# Antibody Fv variants against a plasmid stabilization system protein

The target is a plasmid stabilization system protein from Hyphomicrobiales.

Target sequence: MRTLRYTPRSVAQIDRALAYVAAESPRGASNIRARVLTILTMLRERPAAGRPTSRALVRRVVVTPYPYVLDYRVTATEIVVLRFRPAARRPPN

Starting Fv, with heavy chain (HC) and light chain (LC) each numbered sequentially: VH: QVQLVQSGAEVKKPGSSVKVSCKASGGSFKYSTFHWVRQAPGQGLEWMGGIMISLGLTDYNQRFKGRVTITADESTSTAYMELSSLRSEDTAVYYCARTIYPSKDPVGLQYWGQGTLVTVSS VL: DIVMTQTPLSLSVTPGQPASISCRSSQSLLDDDGDTYLHWYLQKPGQSPQLLIYFVSKRYSGVPDRFSGSGSGTDFTLKISRVEAEDVGVYYCMQQLEYPYTFGQGTKLEIK

Folding the sequences together gives this model.
């Protein structure tokens, strides 16, 4: 089972999202937190569950049913959480 | 009016452990990250690790892996750092630092404790 | 680990004169979203570090406008337009792009 690790960017993005939701709905934030932890546990068992991205070794999973995506890198020994962002994005230009 | 107040100075023998506390006031404790940074006498700053309170997740500088344990207690709004198997090279001032949401940009180590001198001598 | 290298390691400055401190990172600190994770701290004598500048050039709350930051990629500069006695201390650059967070060696500023 791979070690779970996370970058400073991913930590800041998760906290920003949770605190934003918690300002209106503490229960909503708690539900998102629980879902994130469930996904992280699942990724340790099934590291290929996310979709490939344009970056080598980087995959993306949707934090269903919530409008967030989580990007992570898979190595031989680690799952590294890289980013946590809103899923419903307007395309650039 | 965010404050971080750390526990007092300690003198330790080699091979023992130290646990430094960092009591926080102001802002949301839950939606904060806490970090520990040390400074040996006459030396620069060295990040030891941090804790994301909301998810209960930690990350450590690999240099300290196996010797550093970072925890928190939401009921007392206190973060802790425990360093085990102390050596003379661990003599330093240990700072806690905090980043809080919401801030304008939730980056940087925005709030710092006063520091805790840990002296390791025989 | 990302290595942060500061120059000079020591500065003596006449009050009222400018000061400039360089910081170089071993790899780019620019992320995909266009933010550059380079911050500056001041540690005054006998005090804890304090945040001065974040994201290369943004002044933290309460920081005088005589402090400015610039740079991109791997090369960064902190400038003080007119040094005052209260600016004495050690200045550190820091990267927050990747764990472990790393600091430069520090630049000691003194008044002459």
């Amino acid at each position: 089972m791979r070690t779970l690790r996370y970058t400073p960017r991913s930590v800041a993005q998760i906290d920003r999202a949770l605190a934003y939701v918690a300002a209106e709905s503490p229960r909503g934030a708690s539900n998102i937190r629980a879902r994130v932890l469930t996904i992280l546990t699942m990724l340790r068992e099934r590291p290929a569950a996310g979709r490939p991205t344009s970056r080598a070794l980087v995959r993306r999973v949707v934090v269903t049913p919530y409008p967030y995506v989580l990007d992570y890198r898979v190595t031989a020994t680690e799952i590294v959480v890289l980013r946590f962002r809103p899923a419903a994005r307007r395309p650039p230009n | 009016q965010v404050q971080l107040v750390q526990s007092g100075a300690e003198v330790k023998k080699p091979g023992s452990s130290v646990k430094v506390s960092c009591k926080a006031s102001g802002g949301s404790f839950k939606y904060s990250t806490f970090h520990w940074v040390r400074q040996a006498p006459g030396q620069g700053l060295e990040w030891m690790g941090g804790i994301m309170i909301s998810l209960g997740l930690t990350d450590y500088n690999q240099r300290f892996k196996g010797r550093v344990t970072i925890t928190a207690d939401e009921s007392t709004s206190t973060a802790y750092m425990e360093l085990s198997s102390l050596r003379s090279e661990d003599t330093a001032v240990y700072y806690c630092a905090r980043t809080i949401y919401p801030s304008k940009d939730p980056v940087g180590l925005q709030y710092w404790g006063q520091g805790t001198l840990v002296t390791v001598s025989s | 680990d990302i290595v942060m290298t500061q120059t000079p390691l020591s500065l003596s400055v006449t009050p009222g004169q400018p000061a400039s401190i360089s910081c170089r990172s071993s790899q780019s600190l620019l992320d995909d979203d266009g933010d550059t994770y380079l911050h500056w701290y001041l540690q005054k004598p006998g005090q804890s570090p304090q945040l001065l500048i974040y994201f290369v050039s943004k002044r933290y709350s309460g920081v005088p406008d005589r402090f400015s930051g610039s740079g991109s990629g791997t090369d960064f500069t902190l400038k003080i337009s007119r040094v005052e006695a209260e600016d004495v201390g050690v200045y550190y650059c820091m990267q927050q792009l990747e764990y472990p967070y790393t600091f430069g060696q520090g630049t000691k500023l003194e008044i002459k």

Every structure here is computed, and every binding outcome is drawn from those models without experimental measurement.

## Design 1: HC Ser54 to Tyr

The starting Fv is the first working design. Its HC Ser54, in CDR-H2, hydrogen bonds to target Asp15 and has a backbone hydrogen bond with target Arg33. Mutation to Tyr gives a predicted loss and is not kept.

The ring lies against target Leu18 and Arg33, and the backbone bond survives, but the bond to Asp15 is gone. The pose also shifts, and HC Tyr101 loses contact with target Arg16. The added packing probably cannot make up for displacing a small, well-placed hydroxyl.

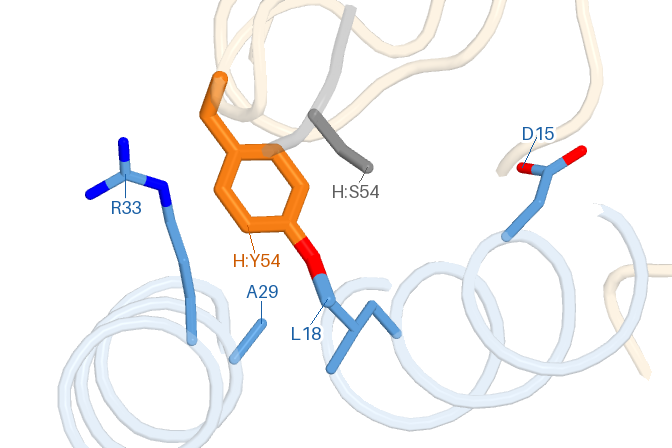
HC Ser54 to Tyr, with the old side chain in gray, the new one in orange, and target Asp15, Leu18, Ala29 and Arg33 in blue. In every panel, a dashed line is a polar contact in that particular model; the text counts only contacts that most of the models share.

## Design 2: LC Tyr37 to Trp

LC Tyr37, in CDR-L1, forms a hydrogen bond with target Arg9. With Trp in its place, predicted binding is about the same, and the working design retains Tyr.

The indole packs against target Pro8 and Arg9, which may offset the missing hydrogen bond.

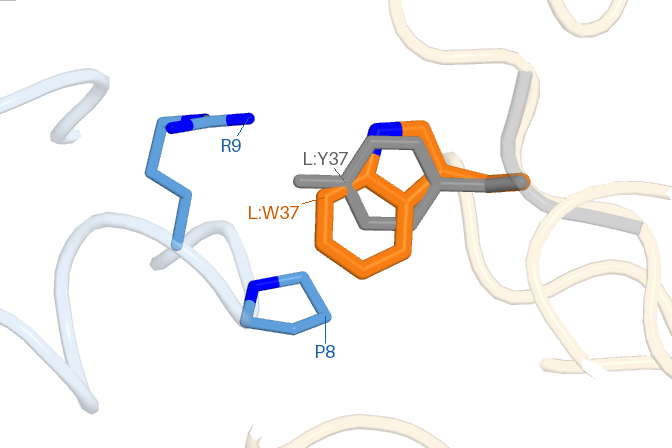
LC Tyr37 to Trp beside target Pro8 and Arg9, with the earlier binder overlaid on the new pose.

## Design 3: LC Asp32 to Gln

In the same loop, LC Asp32 forms salt bridges with target Arg55 and Arg83. Neutral Gln brings no clear predicted gain or loss, so Asp stays.

Gln rests against target Arg55 and hydrogen bonds to it. A polar contact appears to serve about as well as a charge here.

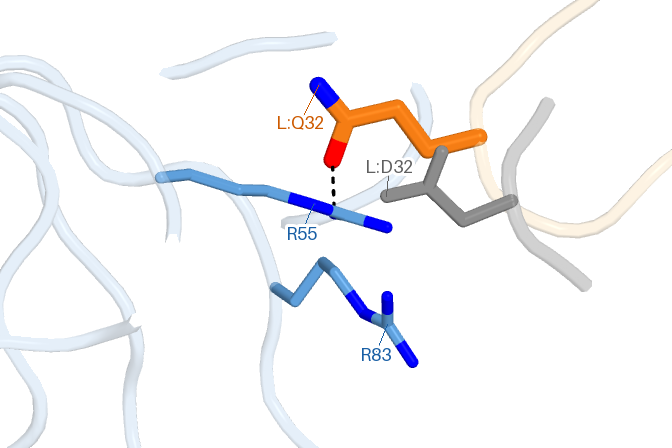
LC Asp32 to Gln with target Arg55 and Arg83.

## Design 4: LC Asp31 to Tyr

Neighboring LC Asp31 pairs with target Arg9 in a salt bridge. A predicted loss follows its mutation to Tyr, leaving the working design unchanged.

Tyr packs against target Arg9 and hydrogen bonds to the backbone of target Leu82, while HC Asp59 gains a salt bridge to target Arg5. These additions seem to be worth less than the original charge pair.

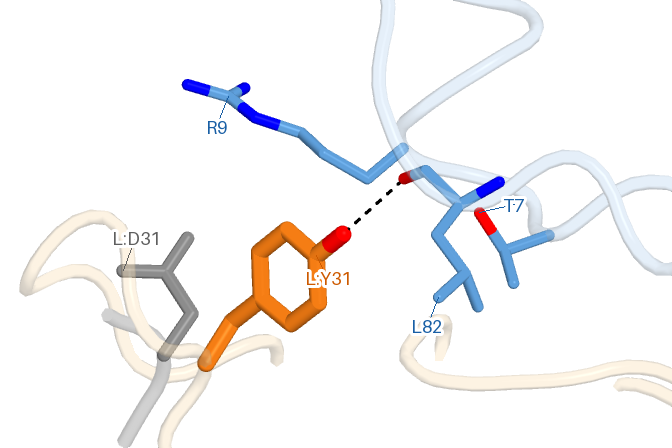
LC Asp31 to Tyr near target Thr7, Arg9 and Leu82.

## Design 5: LC Asp31 to Asn

This mutation keeps the approximate shape of LC Asp31 but removes the charge that pairs with target Arg9. The result is a predicted loss, and Asp is retained.

Asn only grazes target Thr7 and Leu82. Because size hardly changes, the comparison points to negative charge as the useful property.

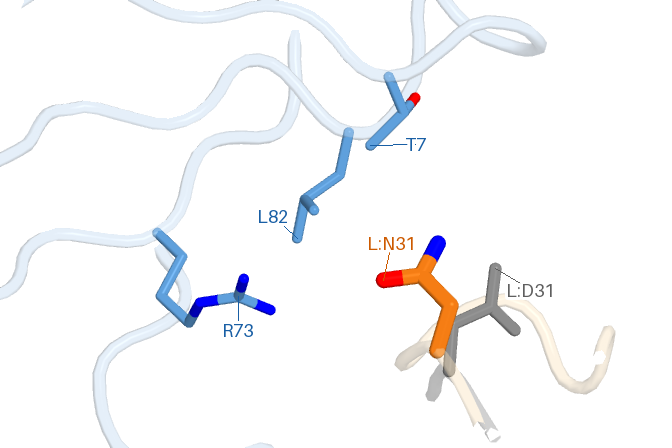
LC Asp31 to Asn near target Thr7, Arg73 and Leu82, with the earlier binder overlaid on the new pose.

## Design 6: HC Ser54 to Phe

Phe replaces HC Ser54, the hydrogen-bonding partner of target Asp15 and Arg33. The predicted loss is large, and the mutation is dropped.

The complex cannot be modelled reliably, so no new contacts can be assigned. As with Tyr, bulk and a missing bond to target Asp15 are plausible causes; Phe may fare worse because its side chain is wholly nonpolar.

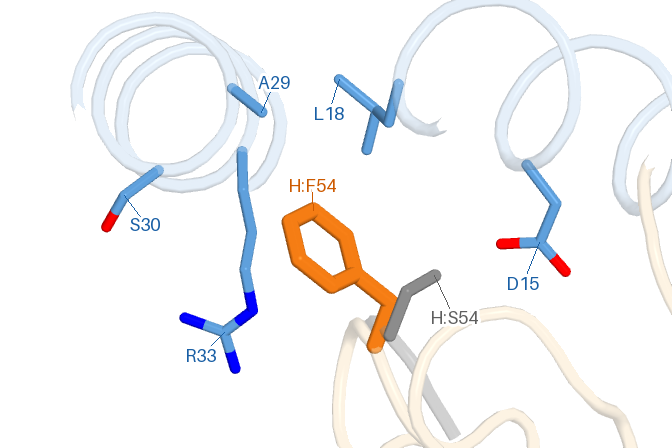
HC Ser54 to Phe among target Asp15, Leu18, Ala29, Ser30 and Arg33.

## Design 7: HC Met52 to Arg

HC Met52, in CDR-H2, lies against Val11, Ile14 and Asp15 on a target helix. Arg produces a large predicted loss, so Met remains.

No dependable binding pose emerges. Although target Asp15 offers an opposite charge, burying a guanidinium group against Val11 and Ile14 is likely to be costly.

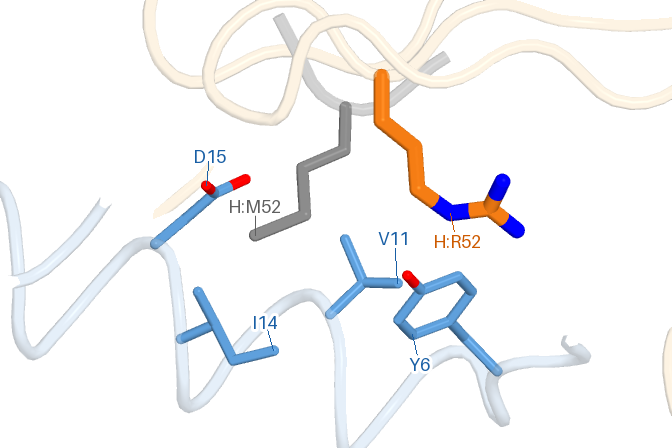
HC Met52 to Arg with target Tyr6, Val11, Ile14 and Asp15.

## Design 8: HC Ser54 to Lys

Here HC Ser54, hydrogen bonded to target Asp15 and Arg33, becomes a long, positively charged Lys. This design shows a large predicted loss and is set aside.

Its placement on the target is uncertain. Lys could in principle pair with target Asp15, but Arg33 may repel it. Together, the Tyr, Phe and Lys results suggest that the site favors a small side chain.

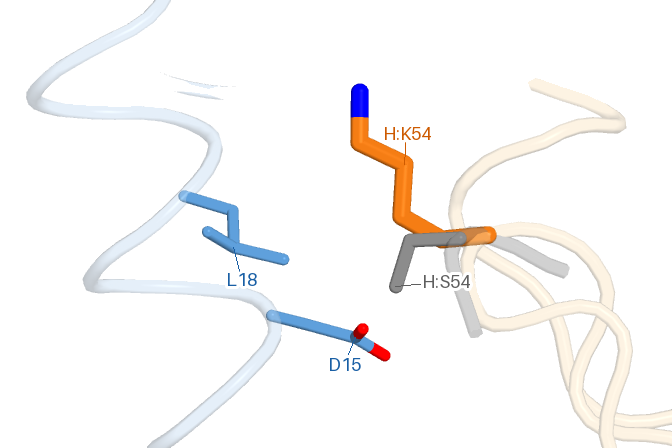
HC Ser54 to Lys beside target Asp15 and Leu18.

## Design 9: HC Leu55 to Tyr

HC Leu55, also in CDR-H2, nestles among the target's helical residues Ile14, Arg33 and Leu37. Exchanging it for Tyr leads to a large predicted loss, and Leu is kept.

The model is too uncertain to define contacts. A longer, rigid ring with a polar tip may fit poorly into this largely nonpolar space.

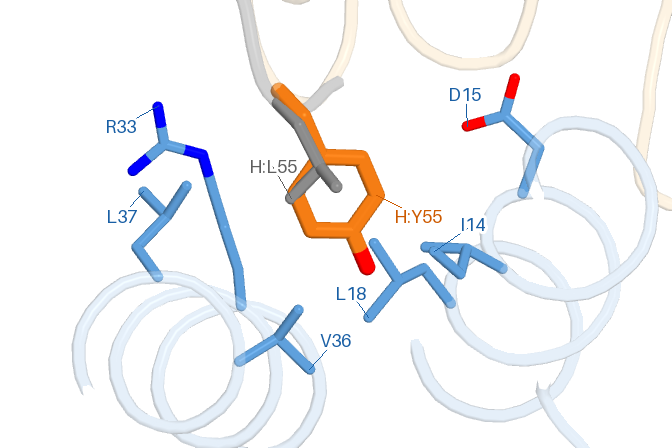
HC Leu55 to Tyr near target Ile14, Arg33 and Leu37, with the variant overlaid on the earlier pose.

## Design 10: HC Asp59 to Arg

HC Asp59, further along CDR-H2, makes only glancing contact with target Arg5 and Tyr6. Reversing its charge with Arg causes a predicted loss and is not carried forward.

The new side chain hydrogen bonds to the backbone of target Leu4, but the pose moves and HC Tyr101 no longer packs against target Arg16. Repulsion from target Arg5 may contribute.

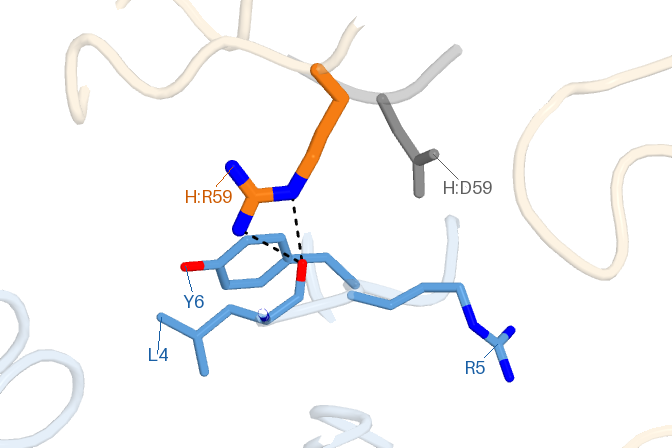
HC Asp59 to Arg alongside target Leu4, Arg5 and Tyr6.

## Design 11: HC Val107 to Trp

HC Val107, in CDR-H3, has no consistent contact with the target. Mutation to Trp yields a predicted gain, and this becomes the working design.

The indole reaches Pro8, Arg9 and Ala12 at the start of a target helix, and HC Asp59 gains a salt bridge to target Arg5. The larger side chain probably helps by covering surface that Val cannot reach.

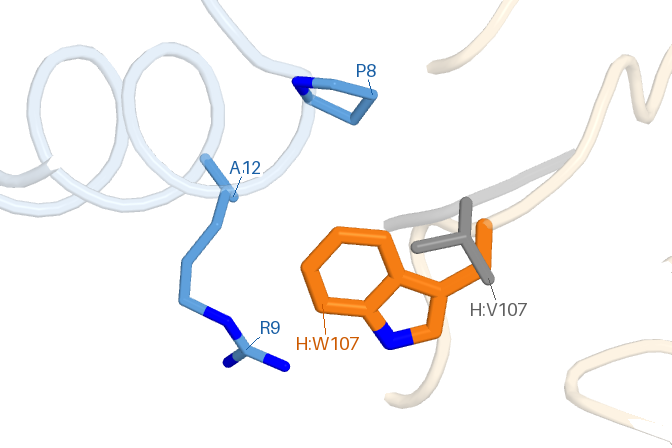
HC Val107 to Trp with target Pro8, Arg9 and Ala12, the earlier binder being overlaid on the new pose.

## Design 12: HC Tyr31 to Lys

In the working design, HC Tyr31 of CDR-H1 covers target Asp15, Leu18 and Ala19. A large predicted loss accompanies the change to Lys, so Tyr stays.

The variant has no trustworthy pose. A flexible, charged chain is presumably a poor substitute for a broad ring on this mostly nonpolar stretch of helix.

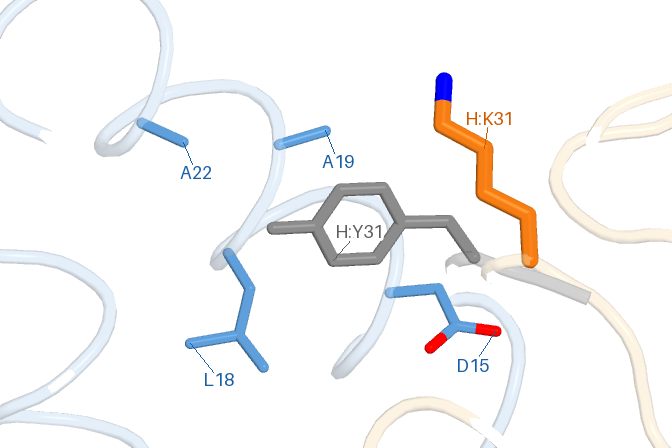
HC Tyr31 to Lys with target Asp15, Leu18, Ala19 and Ala22.

## Design 13: LC Leu30 to Val

LC Leu30, in CDR-L1, makes no lasting target contact. Shortening it to Val leaves predicted binding essentially unchanged, and the mutation is not adopted.

Val likewise has no steady partner. LC Asp32 gains a backbone hydrogen bond with target Arg55 and a salt bridge to target Arg73. LC Tyr37 trades its bond to target Arg9 for packing against target Pro8, a contact that LC Tyr101 loses. These indirect changes appear to have little net effect.

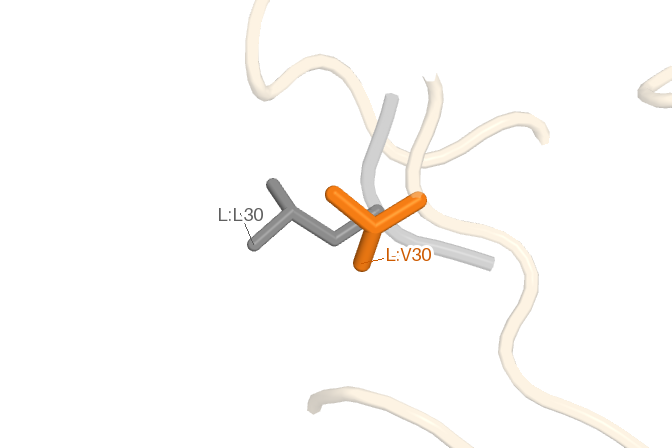
LC Leu30 to Val, with no target residue near enough to be shown.

## Design 14: HC Pro102 to Thr

HC Pro102, in CDR-H3, rests on target Ala19. Thr brings a predicted gain and joins HC Trp107 in the working design.

Thr packs against target Asp15 and Arg16. Adjacent HC Tyr101 gains a backbone hydrogen bond with target Arg16, and both it and LC Tyr37 now touch target Pro8. Lost are the salt bridges from HC Asp59 to target Arg5 and from LC Asp33 to target Arg83, along with the LC Tyr37 bond to target Arg9. Removing proline's backbone constraint may let the loop settle better against the helix.

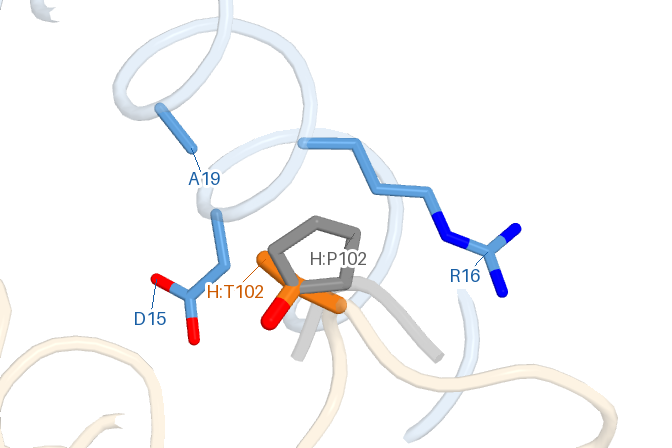
HC Pro102 to Thr beside target Asp15, Arg16 and Ala19.

## Design 15: HC Tyr101 to His

HC Tyr101 now contacts target Pro8, Val11, Ala12 and Asp15, in addition to its backbone bond with Arg16. The prediction for His is about level with the working design, which keeps Tyr.

His preserves all of these except the Pro8 contact. Elsewhere, HC Pro106 meets target Ala12 and LC Asp32 pairs with target Arg73, while HC Thr102 leaves target Asp15 and LC Tyr99 loses a bond to the target Tyr6 backbone. A smaller ring seems sufficient here.

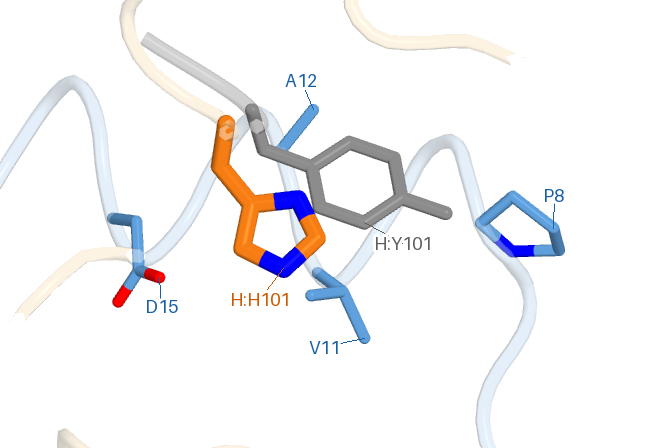
HC Tyr101 to His with target Pro8, Val11, Ala12 and Asp15.

## Design 16: HC Tyr31 to Arg

Arg replaces the HC Tyr31 ring that lies over target Asp15, Leu18 and Ala19. The outcome is a large predicted loss, and the working design stands.

As with Lys, no reliable pose is obtained. Both results suggest that a possible charge pair with target Asp15 cannot replace the ring's packing.

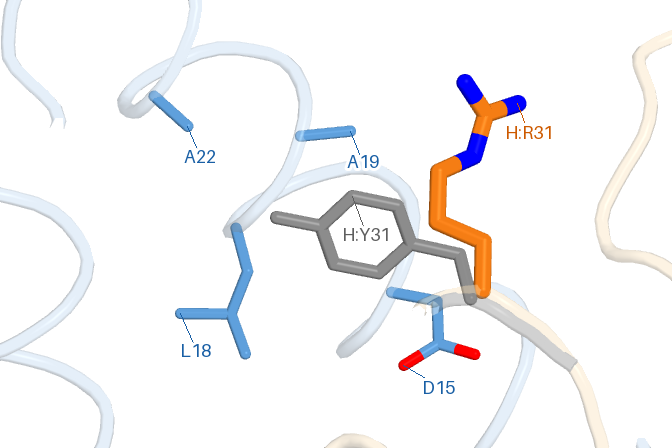
HC Tyr31 to Arg near target Asp15, Leu18, Ala19 and Ala22, with the variant overlaid on the earlier pose.

## Design 17: HC Leu57 to Tyr

HC Leu57, in CDR-H2, touches target Leu4, Tyr6 and Leu37 and has a backbone hydrogen bond with Tyr6. With Tyr there is a predicted gain, and the mutation enters the working design.

The new residue lies along the target strand at Arg5 and Tyr6 and hydrogen bonds to the Tyr6 backbone. HC Leu55 takes over contact with target Tyr6 from HC Met52, HC Tyr31 reaches target Ala22, and HC Asp59 again pairs with target Arg5. HC Tyr101 and HC Thr102 lose contact with target Pro8 and Asp15, respectively. A ring that can also hydrogen bond plausibly suits the exposed strand, although the surrounding adjustments may contribute.

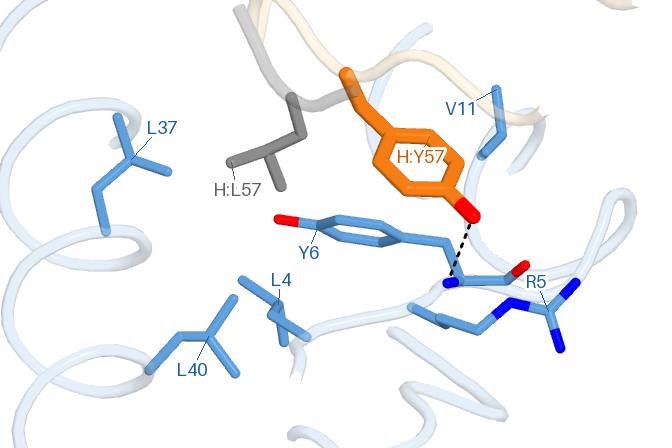
HC Leu57 to Tyr with target Leu4, Arg5, Tyr6 and Leu37.

## Design 18: LC Asp31 to Glu

LC Asp31, the salt-bridge partner of target Arg9, is lengthened to Glu. Neither a clear gain nor a clear loss is predicted, and Asp remains.

Glu keeps the salt bridge and also packs against target Arg9. Set beside the Tyr and Asn results, this suggests that charge matters more than exact length.

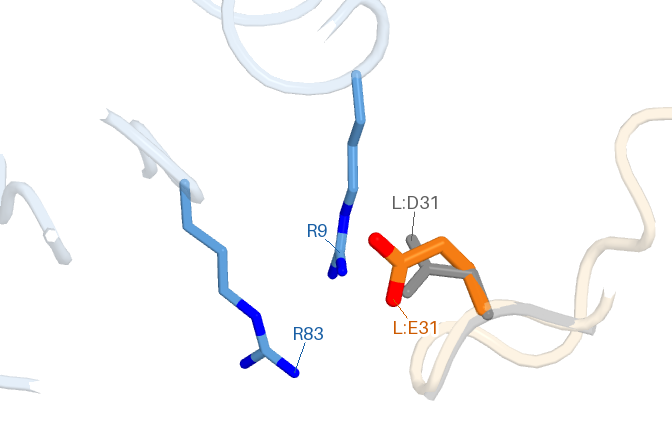
LC Asp31 to Glu with target Arg9 and Arg83.

## Combined design: HC Leu57 to Tyr, HC Pro102 to Thr and HC Val107 to Trp

The best design of the series is design 17, which carries these three mutations. It shows a large predicted gain over the starting Fv, and its interface is modelled with confidence.

Final sequence: VH: QVQLVQSGAEVKKPGSSVKVSCKASGGSFKYSTFHWVRQAPGQGLEWMGGIMISLGYTDYNQRFKGRVTITADESTSTAYMELSSLRSEDTAVYYCARTIYTSKDPWGLQYWGQGTLVTVSS VL: DIVMTQTPLSLSVTPGQPASISCRSSQSLLDDDGDTYLHWYLQKPGQSPQLLIYFVSKRYSGVPDRFSGSGSGTDFTLKISRVEAEDVGVYYCMQQLEYPYTFGQGTKLEIK

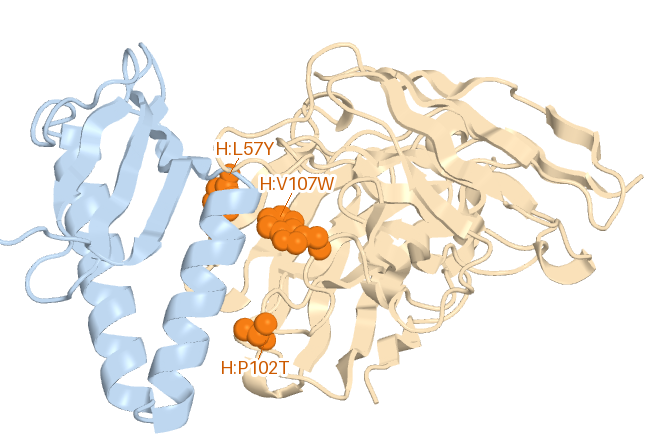
The final complex, with the target in pale blue, the binder in pale orange, and the side chains of HC Tyr57, Thr102 and Trp107 as orange spheres.

On the target's helical surface, the predictions favor closely fitted, mostly nonpolar packing: HC Met52 on target Val11 and Ile14, HC Leu55 against target Ile14 and Leu37, and HC Tyr31 over target Leu18 and Ala19. Beside these, they favor the small hydroxyl side chain of HC Ser54 for target Asp15. In CDR-H3, they prefer a large ring at HC 107 to cover target Pro8, Arg9 and Ala12, and Thr over Pro at HC 102, while HC 101 accepts Tyr or His.

Along the target strand, the models prefer Tyr to Leu at HC 57 and Asp to Arg at HC 59. An acid at LC 31, either Asp or Glu, is favored opposite target Arg9, which LC Asp32 and LC Asp33 also engage. LC 32 tolerates Gln and LC 37 tolerates Trp. LC Tyr99 and LC Tyr101 cover target Pro8, although alternatives there are untested.

The predictions disfavor positive charge at HC 31, 52, 54 and 59, aromatic bulk at HC 54 and 55, and removal of the negative charge at LC 31.